The antibody variable fragment studied here covers a patch of short helices and loops on bS18, a protein of the bacterial small ribosomal subunit. The patch mixes aromatic and aliphatic side chains with charged groups and exposed backbone.

Target sequence: MMRRRKECRFCVEHGEEITPFAGYLSGFLTEKGKIVSRRTTGICARHQRKLTSAIKQARNLGILPYIER

Starting antibody: VH: QVQLVQSGAEVKKPGSSVKVSCKASGYTFTYSLISWVRQAPGQGLEYLGIIAPNPGYANYNEKFKGRVTITADKSTSTAYMELSSLRSEDTAVYYCARRDVRGSPYGFAFDVWGQGTMVTVSS VL: DVVMTQSPLSLPVTLGQPASISCRSSQSLVPFDGYSFLYWFQQRPGQSPRRLIYKASNLDSGVPDRFSGSGSGTDFTLKISRVEAEDVGVYYCMQDFSITVTFGQGTKLEIK

The predicted pose of the binder on its target:
């Protein structure tokens, strides 16, 4: 039996909108502050775009760090 | 050493407002967020909201929306929490606490707390 | 809001004996993998809360190694291997995963 690929957490979970104040945003950054690829997270393209937008907003607001370099 | 020092105890009448200050020292004020948490006598901890001091954006616990205002003054490295339309149920110790955003993304939520400010609301 | 449920709410312990506190969240605190956004705080009588554990299992600097945290996802445990008199107080779990930070009800640890 073949294993299915990961389901997008945001597609399968009913929850709050992805916003720059959500604490989980930091969990989608590497130690150097780079946004983790959707290939790694299993997040669908739609939610990855929203996540990326929220992270960029959070960096601009001083909530999350920028990439070092 | 990072410190958060809060203003002194207050006694207020129902229907009035209170504004508690939280002065930060030992770090660059704009590199961290300040949260506010309260604790009624003999009760647990309740989150009020958070501010990013630059540019001054705040987010509030929905339970307090419309009554709580959180602000920051970068020139004095001080955050403020104002609670309006006070009721006896608002009697509590009010704490400020830091979230440092420049460190590791993992371990900095509420790493430093203020000493607390007792607010008593009585008729 | 994410509901945090602690058990027990009252914990009398004999000095030198172990103590264990459970915390359960109403939803997973893991984004996709990695760390759970779960913290443990100690509040001694008359004092501000003090962070003990960050991201479920990481011991804060200056916290004695008799404290440990474990669990992932929705079920978490704080353990004290040998309770000392200075450990008296109230212990809270907390999540900062969602927009609204929430705490457990607290567990009051007392020496019997």
């Amino acid at each position: 039996m073949m294993r299915r690929r990961k389901e997008c957490r945001f597609c399968v979970e009913h929850g709050e909108e992805i916003t720059p104040f959500a604490g989980y945003l930091s969990g989608f950054l590497t130690e150097k502050g780079k946004i983790v690829s959707r290939r790694t997270t299993g997040i669908c393209a739609r939610h990855q775009r929203k996540l990326t937008s929220a992270i960029k907003q959070a960096r601009n607001l001083g909530i999350l760090p920028y990439i070092e370099r | 050493q990072v410190q958060l020092v809060q203003s002194g105890a207050e006694v207020k009448k129902p229907g009035s407002s209170v504004k508690v200050s939280c002065k930060a020292s030992g770090y660059t004020f704009t590199y961290s967020l300040i949260s506010w948490v309260r604790q009624a006598p003999g009760q647990g901890l309740e989150y009020l909201g958070i501010i990013a001091p630059n540019p001054g954006y705040a987010n509030y616990n929905e339970k307090f929306k419309g009554r709580v205002t959180i602000t920051a003054d970068k020139s004095t490295s001080t955050a403020y929490m104002e609670l309006s339309s006070l009721r006896s149920e608002d009697t509590a110790v009010y704490y400020c606490a830091r979230r440092d955003v420049r460190g590791s993304p993992y371990g900095f939520a509420f790493d430093v707390w203020g000493q607390g400010t007792m607010v008593t609301v009585s008729s | 809001d994410v509901v945090m449920t602690q058990s027990p709410l009252s914990l009398p312990v004999t000095l030198g004996q172990p103590a264990s506190i459970s915390c359960r969240s109403s939803q997973s605190l893991v984004p996709f993998d990695g760390y759970s956004f779960l913290y443990w705080f100690q509040q001694r009588p008359g004092q501000s809360p003090r962070r003990l554990i960050y991201k479920a299992s990481n011991l804060d600097s200056g916290v004695p190694d008799r404290f440990s945290g474990s669990g992932s996802g929705t079920d978490f445990t704080l353990k004290i291997s040998r309770v000392e008199a200075e450990d008296v107080g109230v212990y809270y779990c907390m999540q900062d995963f969602s927009i609204t930070v929430t705490f457990g009800q607290g567990t009051k640890l007392e020496i019997k």

The heavy chain lies over the target's Phe21, Leu61 and Ile63, while the light chain covers Gly23, Tyr24, Gly27 and Phe28 and reaches Arg9 and Glu16. Antibody residues are labelled heavy or light, unlabelled ones belong to the target, and numbering is sequential along each chain. Each step alters the template, meaning the best design so far. All structures and outcomes are computed predictions that only experiments could confirm.

## Step 1: heavy A52N, light D33N

Heavy Ala52 grazes Leu61 and Ile63, and light Asp33 has no lasting target contact. With asparagine at both positions, the modelled interaction gets much weaker. No reliable binding pose emerges, and the sparse original contacts do not explain why.

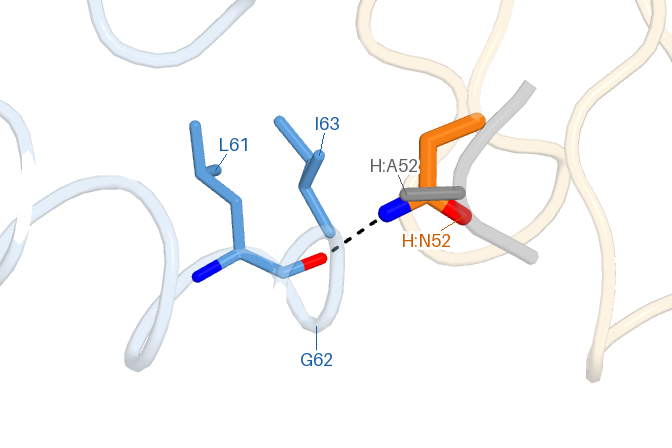
Heavy A52N beside Leu61, Gly62 and Ile63, with the old side chain gray, the new one orange and target residues blue. The close-ups each come from a single predicted structure, whose polar contacts are dashed; the description keeps to bonds found in a majority of the models.

## Step 2: light F32Y, light F37S

Light Phe32 rests against Phe28 and Thr41, while light Phe37 covers Gly23, Tyr24 and Gly27. Adding a hydroxyl to the first ring and removing the second is expected to hurt badly. The antibody cannot be placed with confidence, perhaps because nonpolar packing is lost.

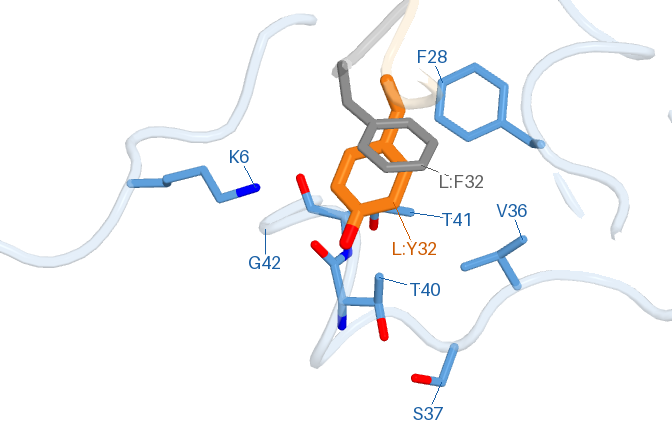
Light F32Y overlaid on the template's pose, near Phe28, Val36, Thr40 and Thr41.

## Step 3: light P31A, light F32L

Light Pro31 contacts Gly27 and Phe28, and its backbone hydrogen-bonds to Arg9. Light Phe32 meets Phe28 and Thr41. Substituting alanine and leucine weakens the modelled interaction. The pose is uncertain, but a more flexible loop with smaller side chains may fit Phe28 less well.

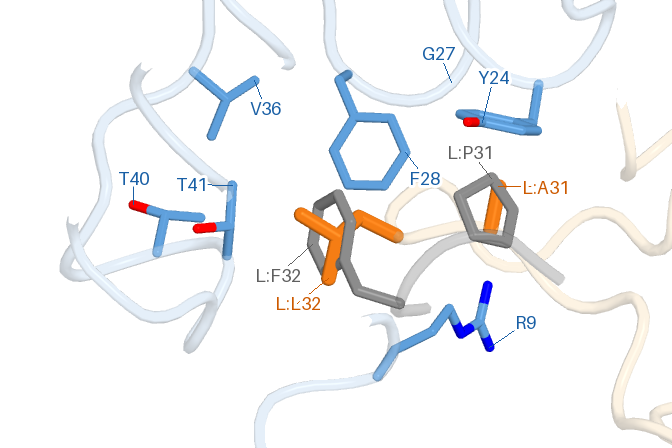
Light P31A and F32L with Arg9, Gly27, Phe28 and Thr41.

## Step 4: light P31F, light F97T

Light Pro31, beside Gly27 and Phe28, now changes with light Phe97, which leans on Arg9 and Tyr24 and forms backbone hydrogen bonds with Gly23 and Tyr24. The pair is expected to hurt. Light Phe31 reaches Arg9, Tyr24, Gly27 and Phe28, but light Thr97 only brushes Tyr24. A ring added in one loop apparently fails to replace a ring removed from another.

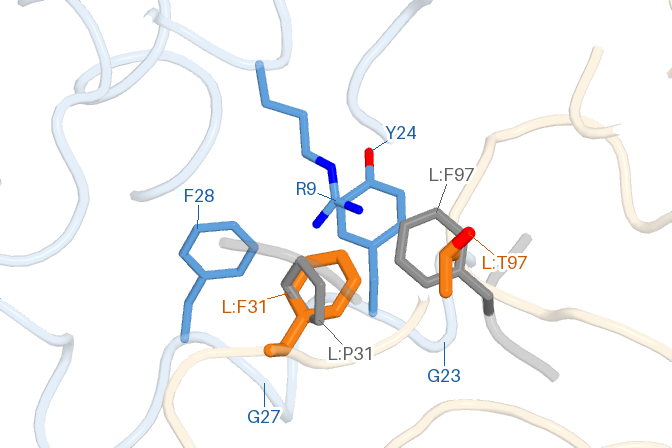
Light P31F and F97T among Arg9, Gly23, Tyr24, Gly27 and Phe28.

## Step 5: heavy N59D, light I99L

Heavy Asn59 touches Phe21. Light Ile99 contacts Glu16, Thr19, Phe21 and Ala22, with a backbone hydrogen bond to Glu16. The modelled interaction gets weaker. Heavy Asp59 still meets Phe21, but light Leu99 loses Phe21 and Ala22, and light Phe97 loses its backbone bonds. Altered branching may shift the loop, or a charge beside Phe21 may be costly.

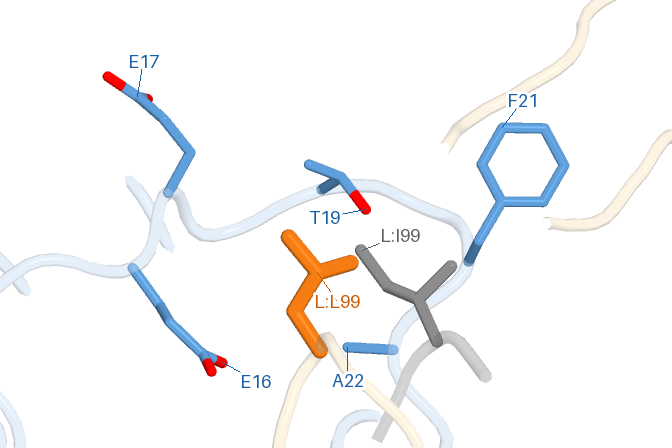
Light I99L near Glu16, Thr19, Phe21 and Ala22.

## Step 6: heavy L33I, heavy Y106L

Heavy Leu33 sits against Ile63, and heavy Tyr106 scarcely reaches Glu31. Predicted binding is essentially unchanged, so the template stays. Heavy Ile33 keeps the Ile63 contact and heavy Leu106 finds no steady partner, suggesting that little is gained or lost.

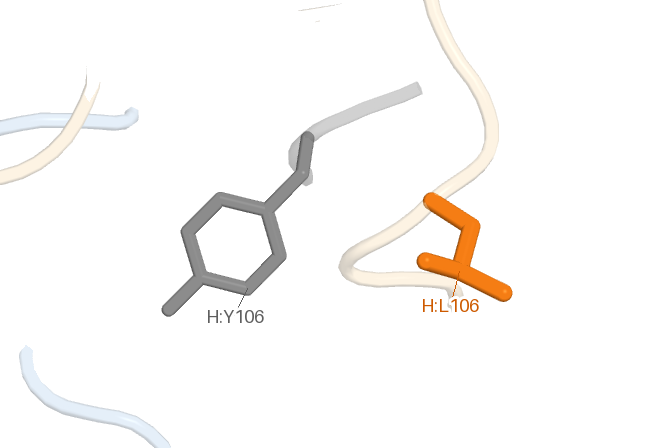
Heavy Y106L with the template overlaid on the new pose and no target residue near enough to draw.

## Step 7: light V30W, light P31D

Light Val30 and light Pro31 both hydrogen-bond to Arg9 through their backbones, and the proline also meets Gly27 and Phe28. These substitutions are expected to hurt greatly. No dependable pose results. Tryptophan may crowd the loop, or aspartate may sit poorly against Phe28.

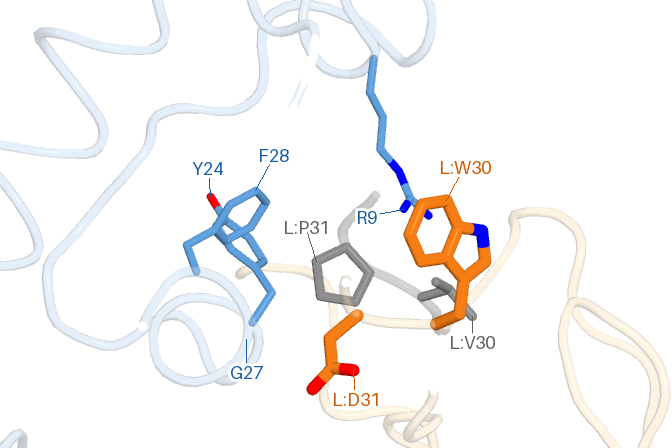
Light V30W and P31D beside Arg9, Tyr24, Gly27 and Phe28.

## Step 8: heavy Y106F, light I99S

Heavy Tyr106, which grazes Glu31, loses its hydroxyl. Light Ile99, against Glu16, Thr19, Phe21 and Ala22, becomes small and polar. The modelled interaction gets much stronger, and this variant becomes the template.

Heavy Phe106 nestles among Phe21, Ala22, Gly23 and Ile63, bonding backbone to backbone with Ile63. Light Ser99 keeps the backbone bond to Glu16 and adds hydrogen bonds to Glu16 and Thr19. A ring without a hydroxyl is probably easier to bury, and serine suits its polar neighbours, but their contributions cannot be separated.

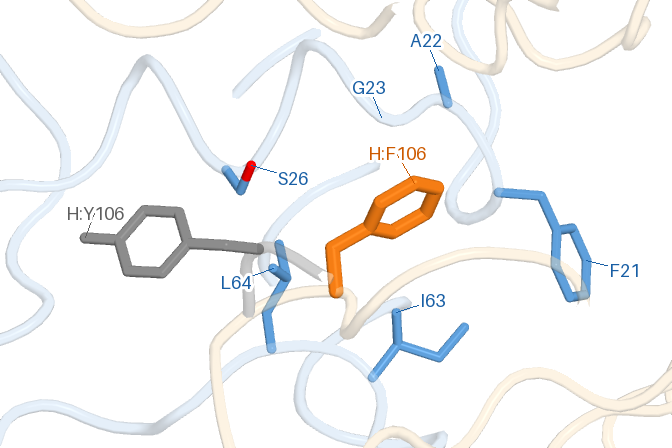
Heavy Y106F near Phe21, Ala22, Gly23 and Ile63, with the earlier template overlaid on the new pose.

## Step 9: light F37I, light S99Y

In the new template, light Phe37 covers Gly23 and Tyr24, and light Ser99 bonds to Glu16 and Thr19. Replacing both sharply weakens the modelled interaction. Light Ile37 retains only Tyr24, light Tyr99 touches Glu17, Thr19 and Ala22 without hydrogen bonds, and heavy Phe106 loses Phe21. Bulk seems a poor exchange for those bonds, though the missing ring may also matter.

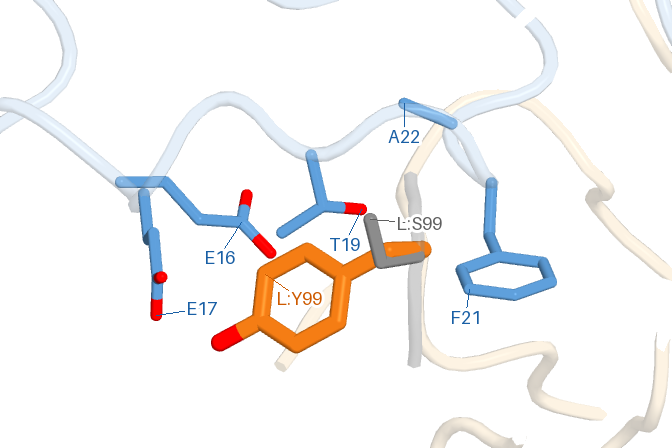
Light S99Y with Glu16, Glu17, Thr19 and Ala22.

## Step 10: light S28Q, light T100R

The backbone of light Ser28 bonds to Arg9, and the side chain of light Thr100 to Glu16. This step is expected to hurt. Light Gln28 preserves its bond, but light Arg100 holds Glu16 only by the backbone, forming no salt bridge, and light Pro31 loses contact with Tyr24. The missing threonine hydroxyl is a plausible cause.

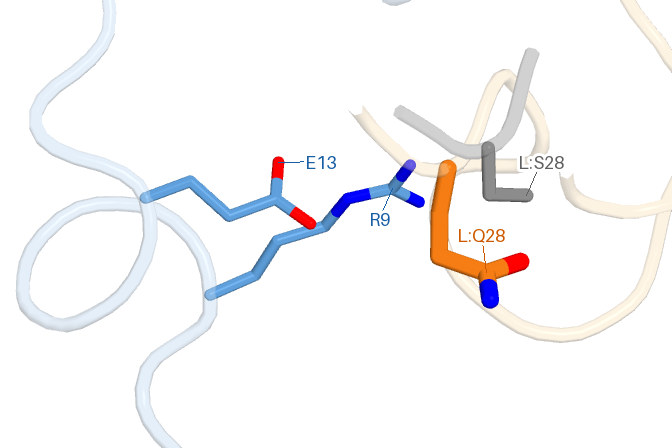
Light S28Q beside Arg9 and Glu13.

## Step 11: heavy L33M, light F37N

Heavy Leu33 contacts Phe21 and Ile63, while light Phe37 lies over Gly23 and Tyr24. The modelled interaction becomes far weaker. Heavy Met33 keeps both partners, but light Asn37 hardly reaches its own. Despite new contacts elsewhere, heavy Phe106 loses Phe21 and its bond to Ile63, so the light-chain ring may help seat the heavy-chain loop.

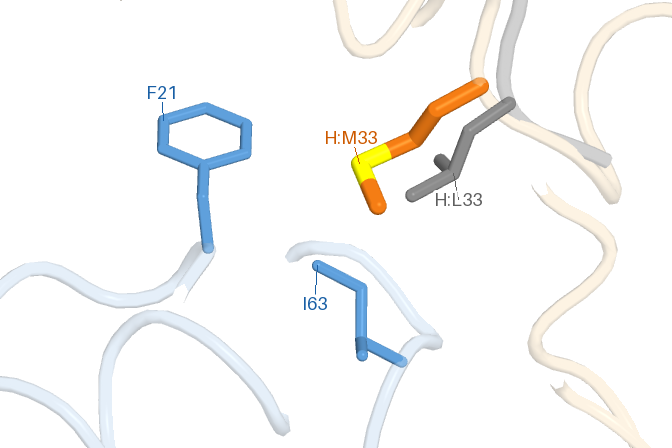
Heavy L33M next to Phe21 and Ile63.

## Step 12: light F37Y, light S99R

Light Phe37, on Gly23 and Tyr24, gains a hydroxyl, and light Ser99, bonded to Glu16 and Thr19, becomes arginine. A large loss of binding is predicted. Light Tyr37 bonds to Ser26 and the Gly27 backbone but leaves Tyr24. Light Arg99 lacks serine's side-chain bonds, and heavy Phe106 loses Phe21 and Ala22. The new bonds apparently cannot repay the disturbed fit.

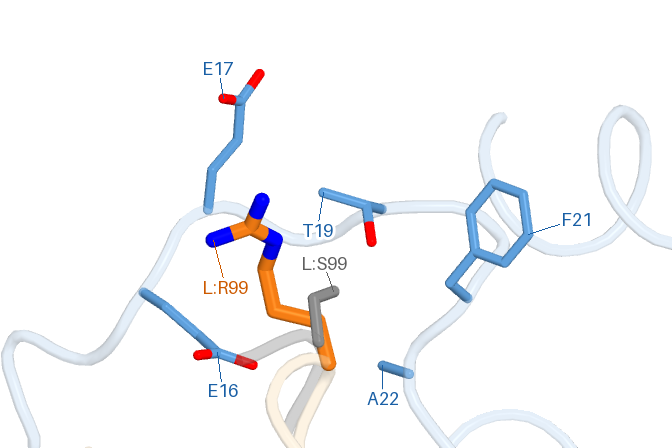
Light S99R near Glu16, Thr19, Phe21 and Ala22.

## Step 13: heavy A52M, light S98T

Heavy Ala52 now touches Phe21, while light Ser98 skims Glu16 and the stretch from Phe21 to Tyr24. Enlarging both is expected to help, and both substitutions enter the template. Heavy Met52 only grazes Leu61, and light Thr98 remains marginal, but light Ser99 gains a bond to the Ala22 backbone. Direct contacts explain little, so a subtle loop adjustment may be responsible.

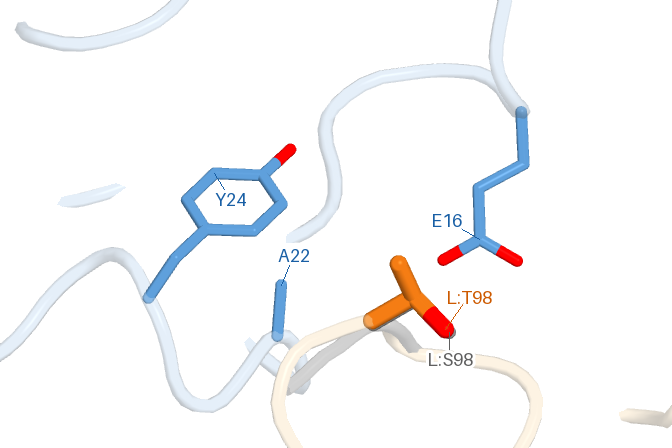
Light S98T with Glu16, Ala22 and Tyr24.

## Step 14: heavy L33F, heavy N59S

Heavy Leu33 and heavy Asn59 both border Phe21, and the leucine also meets Ile63. With phenylalanine and serine in their places, the modelled interaction gets much weaker. The pose is unreliable. The ring may overcrowd this site, or serine may leave Phe21 less well covered.

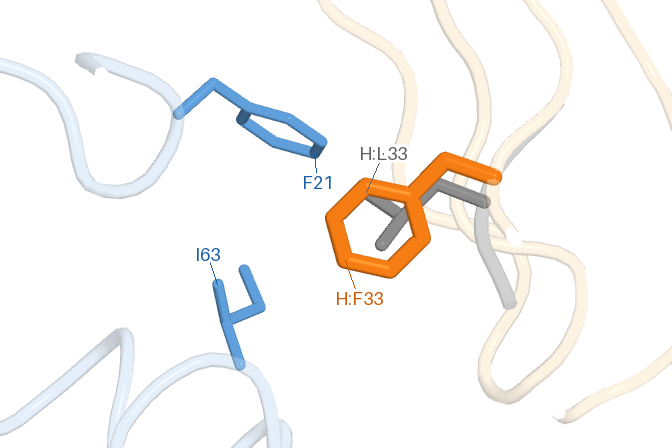
Heavy L33F beside Phe21 and Ile63.

## Step 15: heavy F106W, light P31T

Heavy Phe106 contacts Phe21, Ala22, Gly23, Ile63 and Leu64. Light Pro31 meets Tyr24, Gly27 and Phe28 and bonds to Arg9. Changing them is expected to hurt severely. Heavy Trp106 has no stable contact, and light Thr31 keeps only Gly27. Tryptophan is probably too large for the site, while losing proline may loosen the light-chain loop.

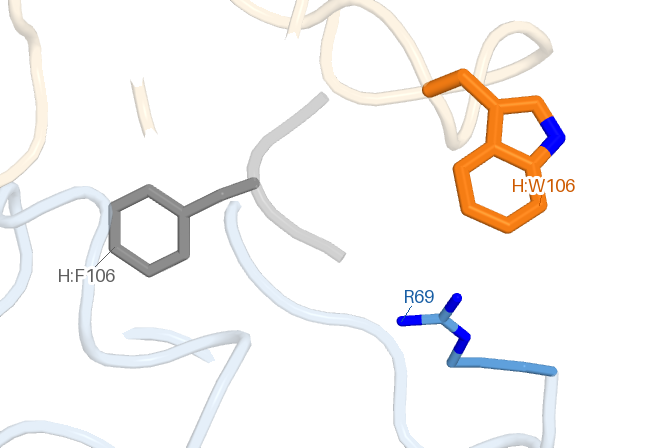
Heavy F106W near Arg69, with the template overlaid on the new pose.

## Step 16: heavy P105R, light S99T

Heavy Pro105 rests on Pro65, and light Ser99 bonds to Glu16, Thr19 and Ala22. The modelled interaction holds about level, and the template is kept. Light Thr99 preserves those bonds. Heavy Arg105 forms a salt bridge with Glu68 and bonds to the Ser26 and Leu29 backbones, but heavy Phe106 loses its bond to Ile63. Gains and losses may cancel.

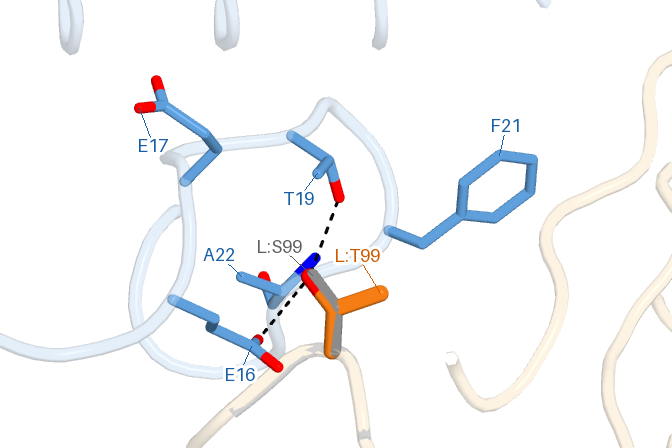
Light S99T among Glu16, Thr19, Phe21 and Ala22.

## Step 17: heavy P55L, heavy P105R

Heavy Pro55 lies against Leu61, and heavy Pro105 against Pro65. Replacing both prolines makes the modelled interaction weaker. Both contacts survive, but heavy Arg105 now bonds to the Glu31 backbone and forms no salt bridge. Heavy Phe106 loses Phe21 and its bond to Ile63, suggesting that proline's stiffness helps position it.

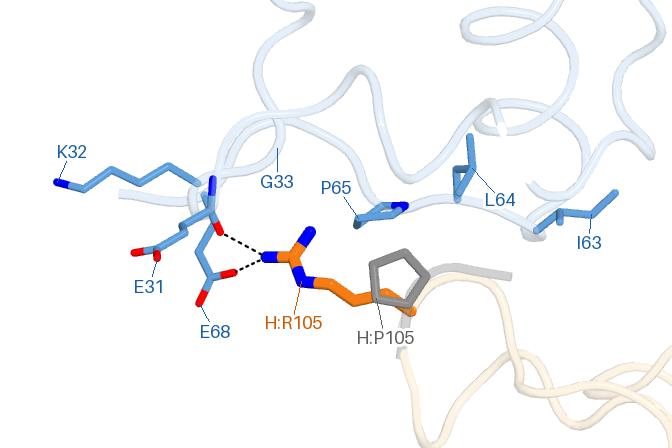
Heavy P105R near Glu31, Ile63, Pro65 and Glu68.

## What the predictions favor

The best design is the template from step 13, carrying heavy A52M and Y106F with light S98T and I99S. Its modelled interaction is much stronger than the starting antibody's, and its interface is predicted with confidence.

Final antibody: VH: QVQLVQSGAEVKKPGSSVKVSCKASGYTFTYSLISWVRQAPGQGLEYLGIIMPNPGYANYNEKFKGRVTITADKSTSTAYMELSSLRSEDTAVYYCARRDVRGSPFGFAFDVWGQGTMVTVSS VL: DVVMTQSPLSLPVTLGQPASISCRSSQSLVPFDGYSFLYWFQQRPGQSPRRLIYKASNLDSGVPDRFSGSGSGTDFTLKISRVEAEDVGVYYCMQDFTSTVTFGQGTKLEIK

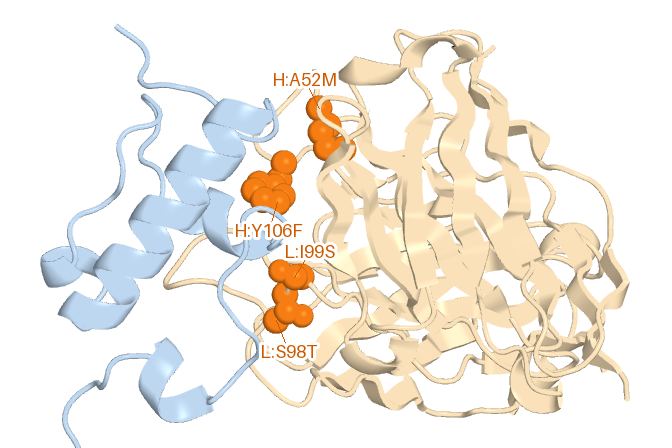
The final complex, with the target pale blue, the antibody pale orange and the substituted side chains as orange spheres.

On the nonpolar patch around Phe21 and Ile63, the predictions favor phenylalanine at heavy 106, where tyrosine, leucine and tryptophan make little contact. They support it with a medium aliphatic side chain at heavy 33, asparagine at heavy 59 and prolines at heavy 55 and 105. Near Glu16 and Thr19, they favor small hydroxyl side chains: serine or threonine at light 99, and threonine at light 100. Heavy Met52 and light Thr98 are expected to help as a pair.

Across Gly23, Tyr24 and Phe28, the predictions favor keeping light Pro31 and the phenylalanines at light 32, 37 and 97, along with the backbone bonds to Arg9. They disfavor polar or smaller replacements for those rings, bulky residues at light 99, and extra polar contacts that come at the cost of heavy Phe106's packing. Because every substitution is tested with a partner, these preferences for single positions remain inferences.